# Designing a minibinder against a bacterial DrrA-like protein

The target is a bacterial protein annotated as containing a daunorubicin resistance ATP-binding protein DrrA1-3-like C-terminal domain; the sequence used may be only one domain of it.

Target sequence: MIATLIHEPELVILDEPFSGLDPVNAELLKKGIMELKEKGSCVIFSSHNMDNVEKICDQLIMLSNGAAVLNGEVQEIRESFGRTTVFLESSLTKEELEEITGVKNVAKKDQGYLEIQLDDPEVGETIFSKATANGYIPMFSQQPPTLEEIFKMKAGGGYE

The site consists mainly of target strands, with adjoining helices and loops. The 72-residue starting binder pairs its own strand with two of them and rests its helices alongside.

Starting design: SVRRRARALLRTLREAGFREPPAYLEELEEGLVRLIRRHGDAFAEDMAEMAERNRGKPRNPIIAVVPDPSSQ

Folding the sequences together gives this model.
Amino acid sequence: MIATLIHEPELVILDEPFSGLDPVNAELLKKGIMELKEKGSCVIFSSHNMDNVEKICDQLIMLSNGAAVLNGEVQEIRESFGRTTVFLESSLTKEELEEITGVKNVAKKDQGYLEIQLDDPEVGETIFSKATANGYIPMFSQQPPTLEEIFKMKAGGGYE
Amino acid sequence: SVRRRARALLRTLREAGFREPPAYLEELEEGLVRLIRRHGDAFAEDMAEMAERNRGKPRNPIIAVVPDPSSQ
């Protein structure tokens, strides 16, 4: 039964496979994991690097204080928090954005855009209106919180 | 024991449709032993629950386990 063997998924288990890798080798590993998935394999891996998890994972178990605080589909988990993150490249400064009611935090990213955390998704409309008041802007993207932000919420012990 | 829990989890994964060539069963068990020792019983319990939710669905998910910062 050659066809049956070709279609059987292989289960692969990796323990902290990204630990200690430089960026080039981390990208190669991500590609390798995606290739295993494309060949029909199920991959289970542990990682504390949220960027790598977010880029490649379909499902997530997040542990804190001896219990799973999240268990499910990555995109469903993210969407459950509401679309409270805005990525923006515009003429608005960090200081101008921080003055808008409902903006919790503004962080500059290495690529020159801003990541903005919102109290409520509706604040995104205010930011968009102000950012586009004088015409073209290179980027506006409103998304759920990143897994890194969610990890800070769950692992940081902050009360909500 | 941890090895007994790893065997039970591996059986749950296999019954949910996550199968592999028989030649690798011992290596998979050892991998689960390492994960259970590193991440505790909560990992094993929640992975079993996730495996059951995947029963009858596409069998090639990429699953991440984000470690407990308080235990590591």

All structures and binding outcomes here are computed, and none is measured. Each trial alters the best design so far, called the parent. Substitutions always refer to the binder.

## Trial 1: G31F

Binder G31, in helix 2, only grazes target I13. What happens with phenylalanine here?

Result: The variant ranks lower. F31 lies against target I13, L14 and D15, but binder L28 loses target L11, and binder L35 loses target I13 and D15. The ring probably displaces its neighbors' packing.

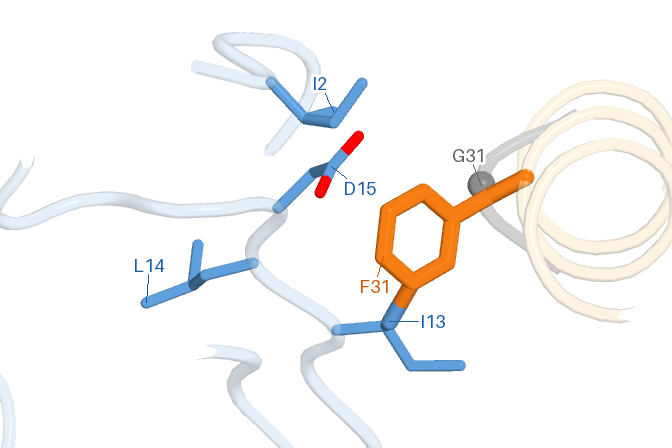
G31F near target I13, L14 and D15, with the old side chain gray, the new one orange and target residues blue. Each close-up shows one of several predicted models, with close polar atoms joined by dashes; the text follows the consensus of the predictions, so the two can differ.

## Trial 2: A64R

A64, on the binder's strand, nestles against target F45, V53 and C57. How does arginine compare?

Result: Predicted binding is reduced. R64 keeps those contacts and adds hydrogen bonds to the backbone of target S47 and N49, while binder V66 loses target M50. Burying a long, charged side chain in this nonpolar pocket likely costs more than the bonds repay.

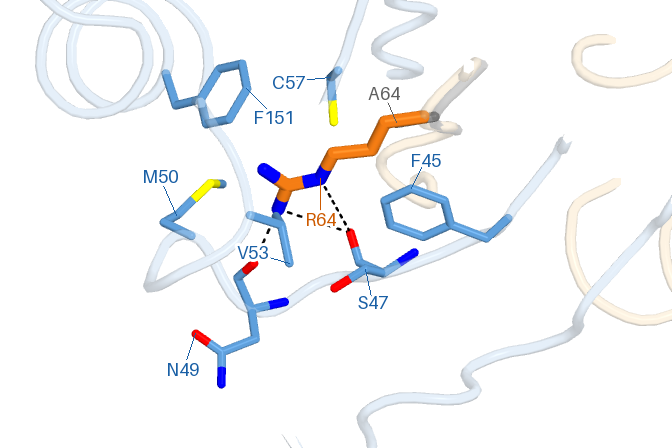
A64R among target F45, S47, N49, V53 and C57.

## Trial 3: L35P

Binder L35 sits in helix 2, against target I13 and D15. What does proline do here?

Result: This is a large predicted loss, and the binder can no longer be placed reliably. Proline lacks the backbone NH needed for helical hydrogen bonding, so it probably distorts the helix as well as removing leucine's packing.

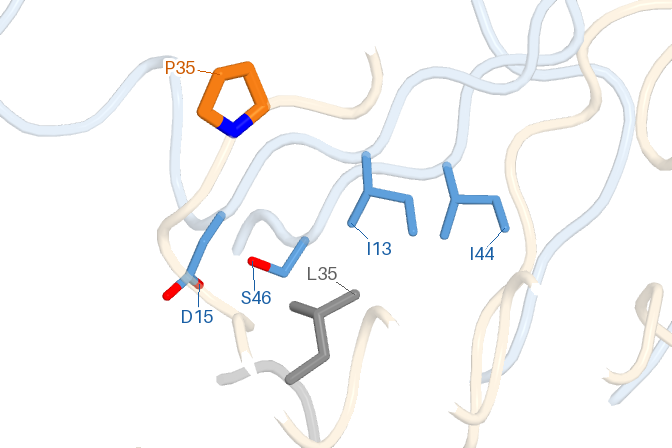
L35P, overlaid on the parent's pose, near target I13 and D15.

## Trial 4: L13V and R53L

Binder L13, in helix 1, touches target L11, and binder R53, in helix 3, hydrogen-bonds to target N71. What if they become valine and leucine?

Result: The pair is expected to hurt. V13 still reaches target L11, but L53 has no lasting contact. The missing hydrogen bond is a plausible cause, though this trial cannot separate the substitutions.

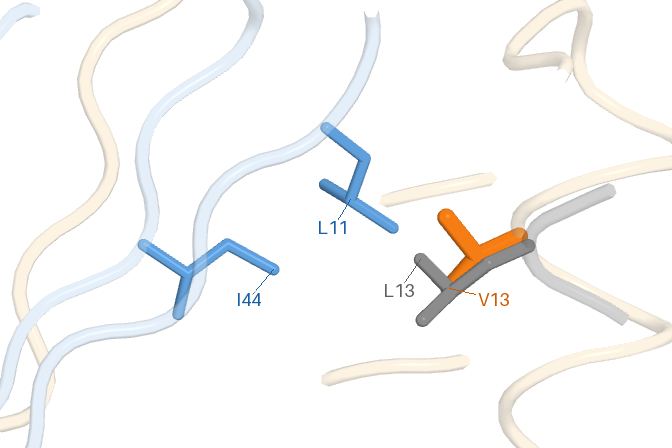
L13V near target L11 and I44.

## Trial 5: P21A and D46G

Binder loop residue P21 brushes target E10. Binder D46, in helix 3, lies against target I61 and A68 and bonds to target N71 through side chain and backbone. How do alanine and glycine fare?

Result: They bring a large predicted gain, and both enter the parent. A21 rests on target E10, G46 keeps only the backbone bond, and binder R34 gains a salt bridge to target D15. Removing a carboxylate from a nonpolar patch may help, as may freeing the loop, but neither substitution is tested alone.

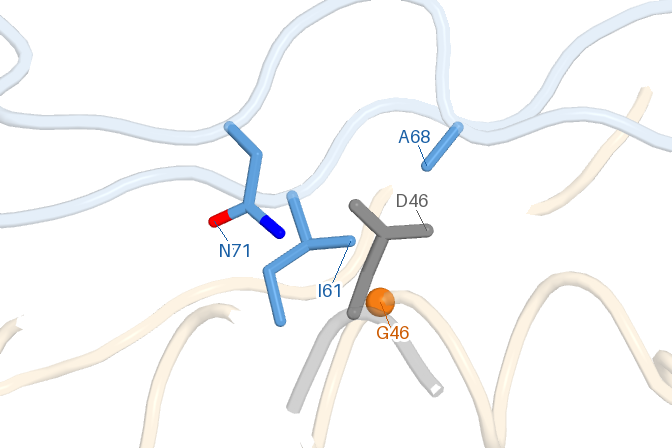
D46G beside target I61, A68 and N71.

## Trial 6: P61R

P61 begins the binder's strand, touching target C42 and pairing backbones with target V43. What follows from arginine here?

Result: The modelled interaction gets stronger, and R61 is kept. The pairing survives, while the side chain leaves target C42, lies along target Q59 and forms a salt bridge with target E73. A positive charge likely suits this acidic neighborhood, and arginine fits strand geometry more readily than proline.

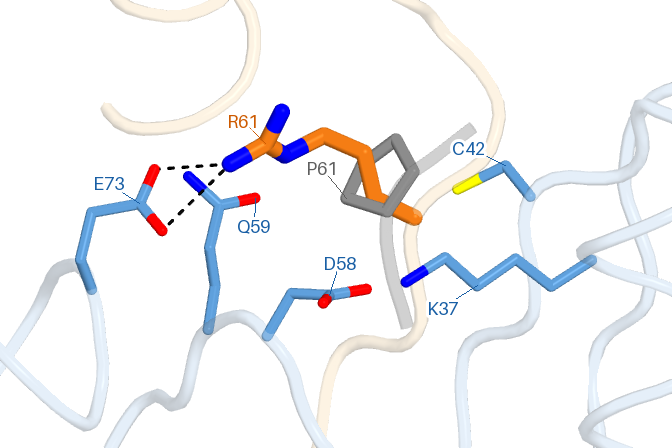
P61R with target C42, D58, Q59 and E73.

## Trial 7: R53V

Binder R53 now hydrogen-bonds to both the side chain and backbone of target N71. What is the effect of valine?

Result: The design ranks lower. Like leucine earlier, valine makes no stable contact with the target, suggesting that this position needs reach and a polar tip.

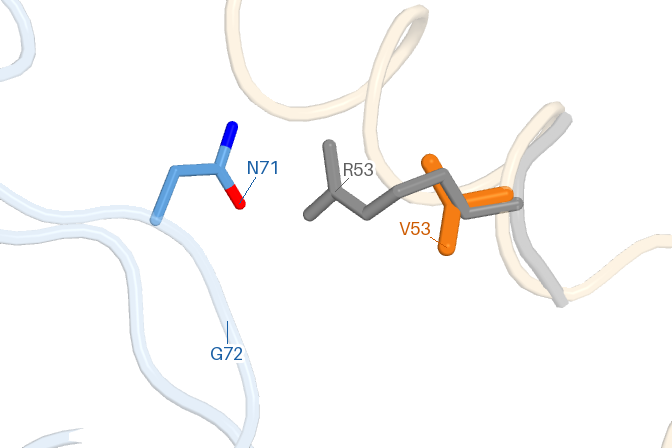
R53V near target N71 and G72.

## Trial 8: E49W

Binder E49, in helix 3, has only marginal contact with target N71. How does tryptophan perform?

Result: Predicted binding is sharply reduced. W49 presses on target N71, and binder R53 loses a hydrogen bond to that residue. The bulky ring may crowd this polar spot, though the contacts alone do not explain so large a drop.

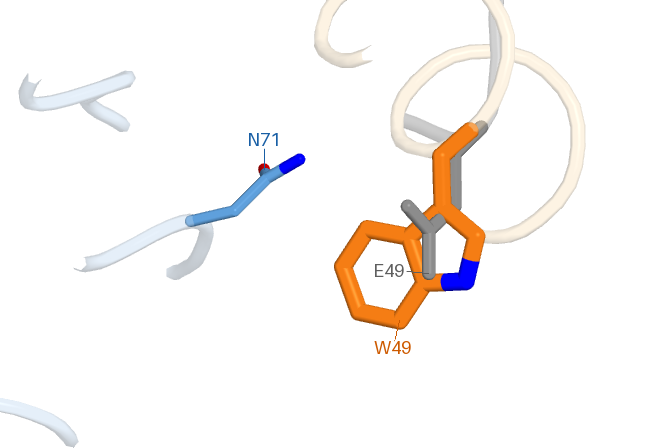
E49W beside target N71.

## Trial 9: E20K

Binder loop residue E20 touches target P9 and hydrogen-bonds to target H7 and the backbone of target E10. What does lysine's opposite charge do?

Result: It is expected to hurt. K20 merely leans on target E10, with no salt bridge. Lysine cannot accept hydrogen bonds as a carboxylate does, which may explain the loss.

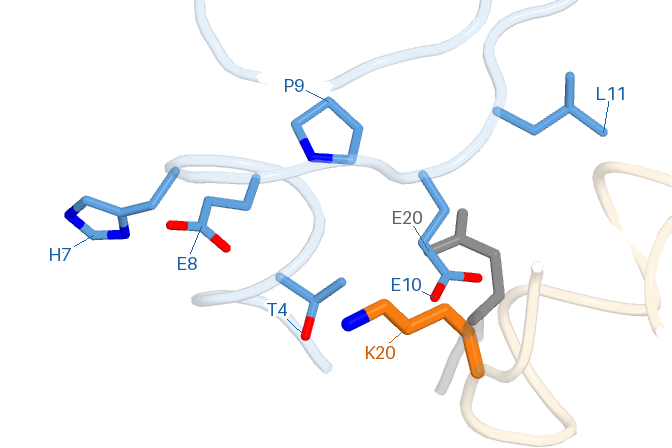
E20K near target H7, P9 and E10.

## Trial 10: S70Y

S70, in the binder's tail, skims target N65 and G66. What comes of tyrosine here?

Result: Predicted binding is essentially unchanged, so serine stays. Y70 touches target N65 and A155 and hydrogen-bonds to the latter's backbone. Such peripheral contacts may be too exposed to add much.

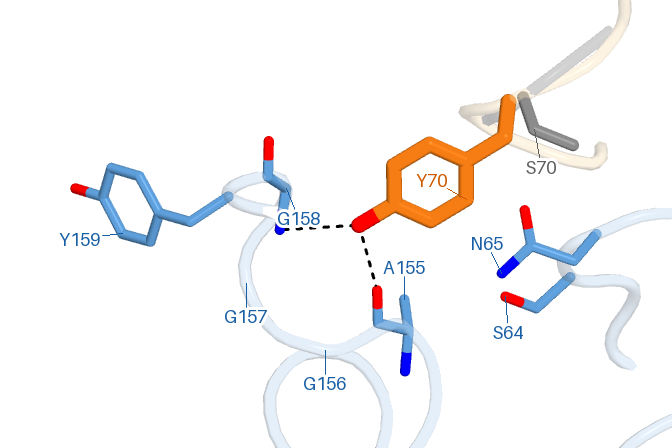
S70Y near target N65 and A155.

## Trial 11: Y24E

Y24, in a binder loop, rests on target H7. How does glutamate compare?

Result: The modelled interaction gets weaker. E24 makes no lasting contact, and binder E20 loses its bond to target H7 and sits near the like-charged target E10. Trading an aromatic contact for another acid probably suits this acidic stretch poorly.

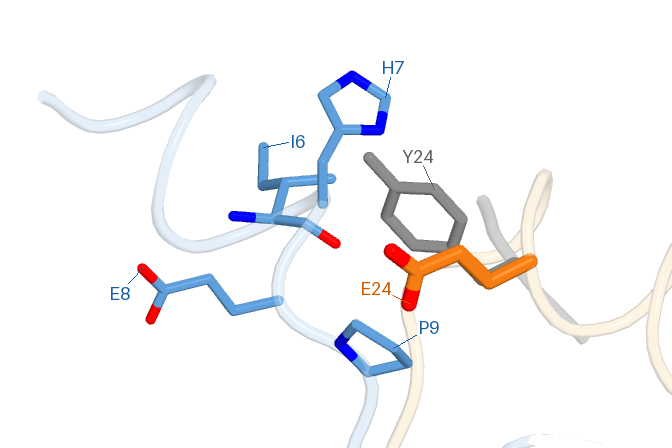
Y24E near target H7, E8 and P9.

## Trial 12: E20D and D68N

Binder E20 engages target H7, P9 and E10. Binder D68, just past the strand, touches target L63 and S64 and bonds to the backbone of target N65 and G66. What if they become aspartate and asparagine?

Result: The ranking hardly moves, and neither is kept. D20 bonds to the backbone of target E10 and L11, while N68 pairs backbones with target L63. New hydrogen bonds seem to offset the old, though the separate effects are unknown.

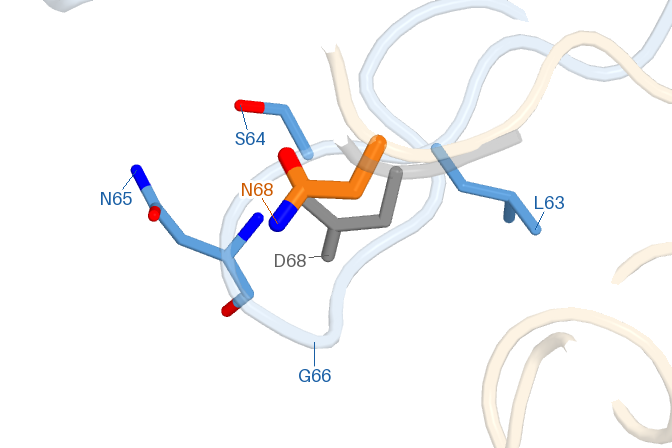
D68N with target L63, S64, N65 and G66.

## Trial 13: R19F

Binder loop residue R19 bonds to target E10 through its backbone. What happens with phenylalanine?

Result: Predicted binding is improved, and F19 joins the parent. It covers target E10 and L11, and binder F18 now reaches target L11 too. This nonpolar cluster likely outweighs the loss of binder E20's side-chain hydrogen bonds.

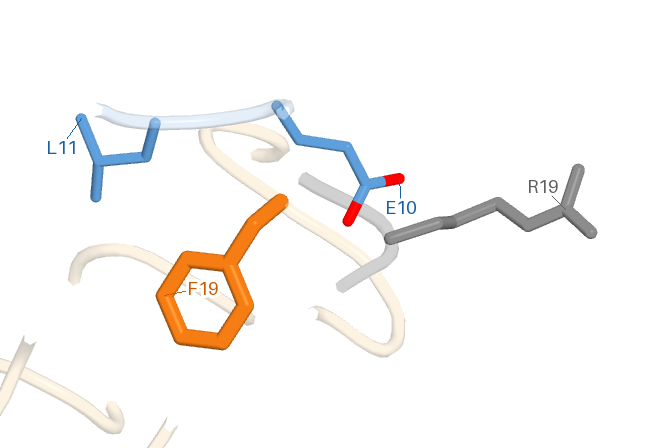
R19F beside target E10 and L11.

## Trial 14: R34Y

In this parent, binder R34 of helix 2 scarcely meets target D15. What does tyrosine do in its place?

Result: The two designs rank about level, so arginine remains. Y34 touches and hydrogen-bonds to target D15, but binder L35 loses that contact, perhaps making an even trade.

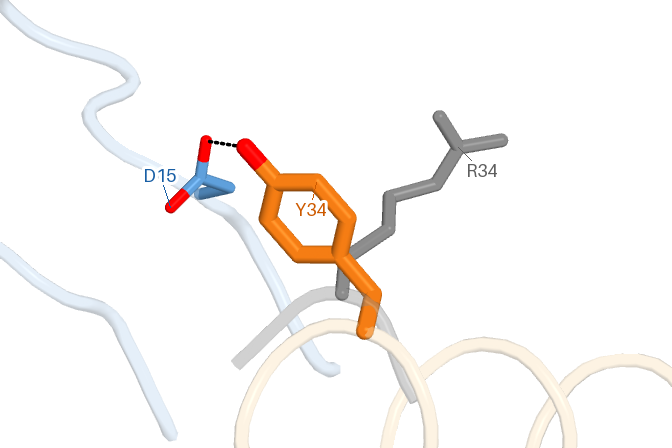
R34Y beside target D15.

## Trial 15: R38Y and M47Q

Binder R38, in helix 2, forms a salt bridge with target D15, and binder M47, in helix 3, lies on target I44 and I61. How do tyrosine and glutamine fare?

Result: There is no clear predicted change, and neither is adopted. Y38 touches target D15 without the salt bridge, and Q47 retains only target I61. The lost contacts appear dispensable, at least in this combination.

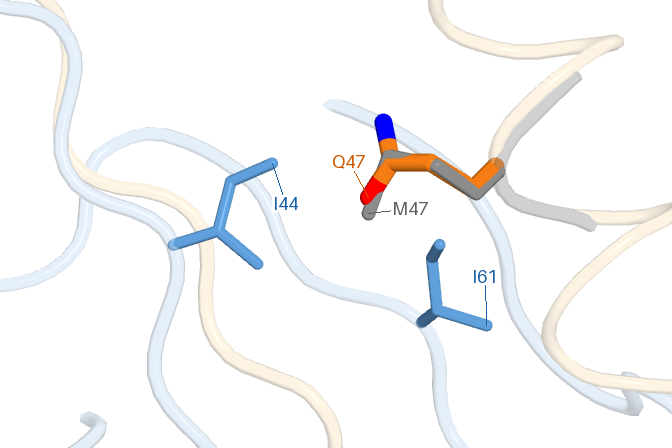
M47Q near target I44 and I61.

## Trial 16: L28D

Binder L28, in helix 2, contacts target L11 and I13. What is the effect of aspartate?

Result: Predicted binding stays about the same, and leucine is retained. D28 touches only target L11, which binder F18 no longer reaches. The contacts do not explain why a charge is tolerated beside this nonpolar patch.

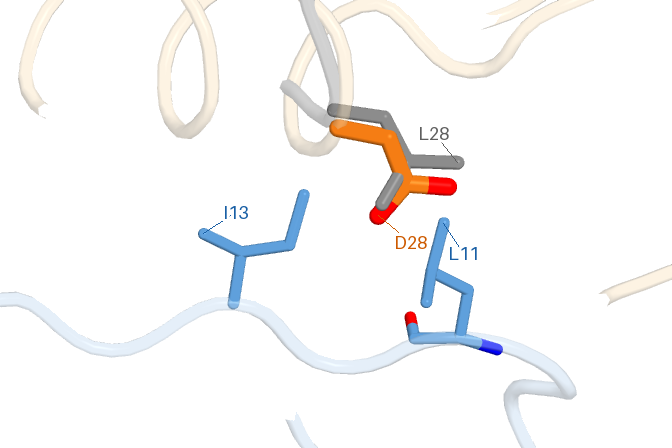
L28D near target L11 and I13.

## Trial 17: E49R

Binder E49 still only grazes target N71. How does arginine compare?

Result: The variant ranks alongside the parent and is not kept. R49 hardly reaches target N71 either. Binder R53 loses a hydrogen bond there, as with E49W, so tryptophan's penalty more likely reflects its rigid bulk than that bond.

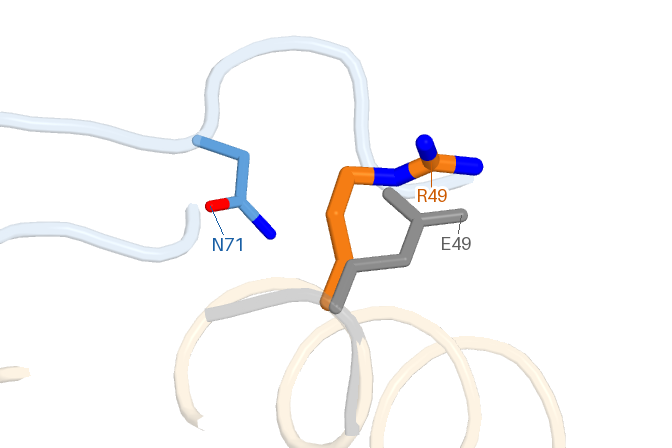
E49R beside target N71.

## The final design

The best design comes from trial 13. It carries R19F, P21A, D46G and P61R, ranks far higher than the start and has a confidently predicted interface. Its R61 now rests on target D58, without the salt bridge to target E73.

Final sequence: SVRRRARALLRTLREAGFFEAPAYLEELEEGLVRLIRRHGDAFAEGMAEMAERNRGKPRNRIIAVVPDPSSQ

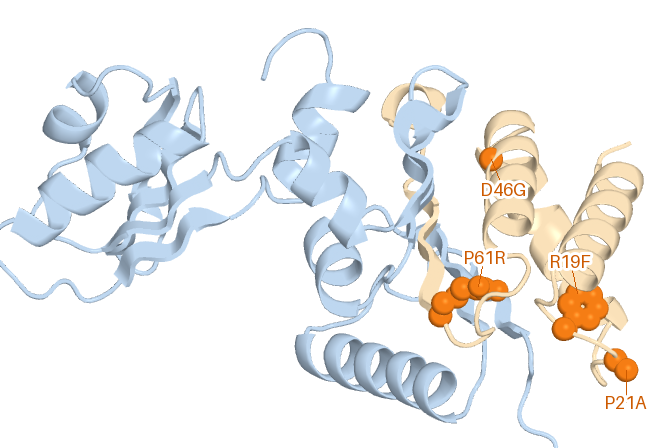
The final complex, with the target pale blue, the binder pale orange and side chains that differ from the start as orange spheres.

## What this target wants from a binder

The predictions favor a binder strand, residues 61–66, whose backbone pairs with target V43–S47 on one side and target D58–L63 on the other. Binder I62 and V66, never varied, supply nonpolar packing against target residues including I33, F45 and F151. The pocket at binder 64 prefers alanine to arginine, while binder 61 does better with arginine than proline.

Around the strand, the models favor phenylalanine at binder 19 over target L11, tyrosine at 24 against target H7, leucine at 35 on target I13, and arginine at 53 reaching target N71. Binder A21 and G46 are favored as a pair. Binder positions 28, 34, 38, 47, 68 and 70 tolerate the substitutions tried, some only in pairs.

The predictions argue against proline at binder 35, large rings at 31 and 49, lysine at 20, glutamate at 24 and short nonpolar side chains at 53. Added contacts are not enough on their own: a side chain appears to help only when it suits the local chemistry and leaves room for its neighbors.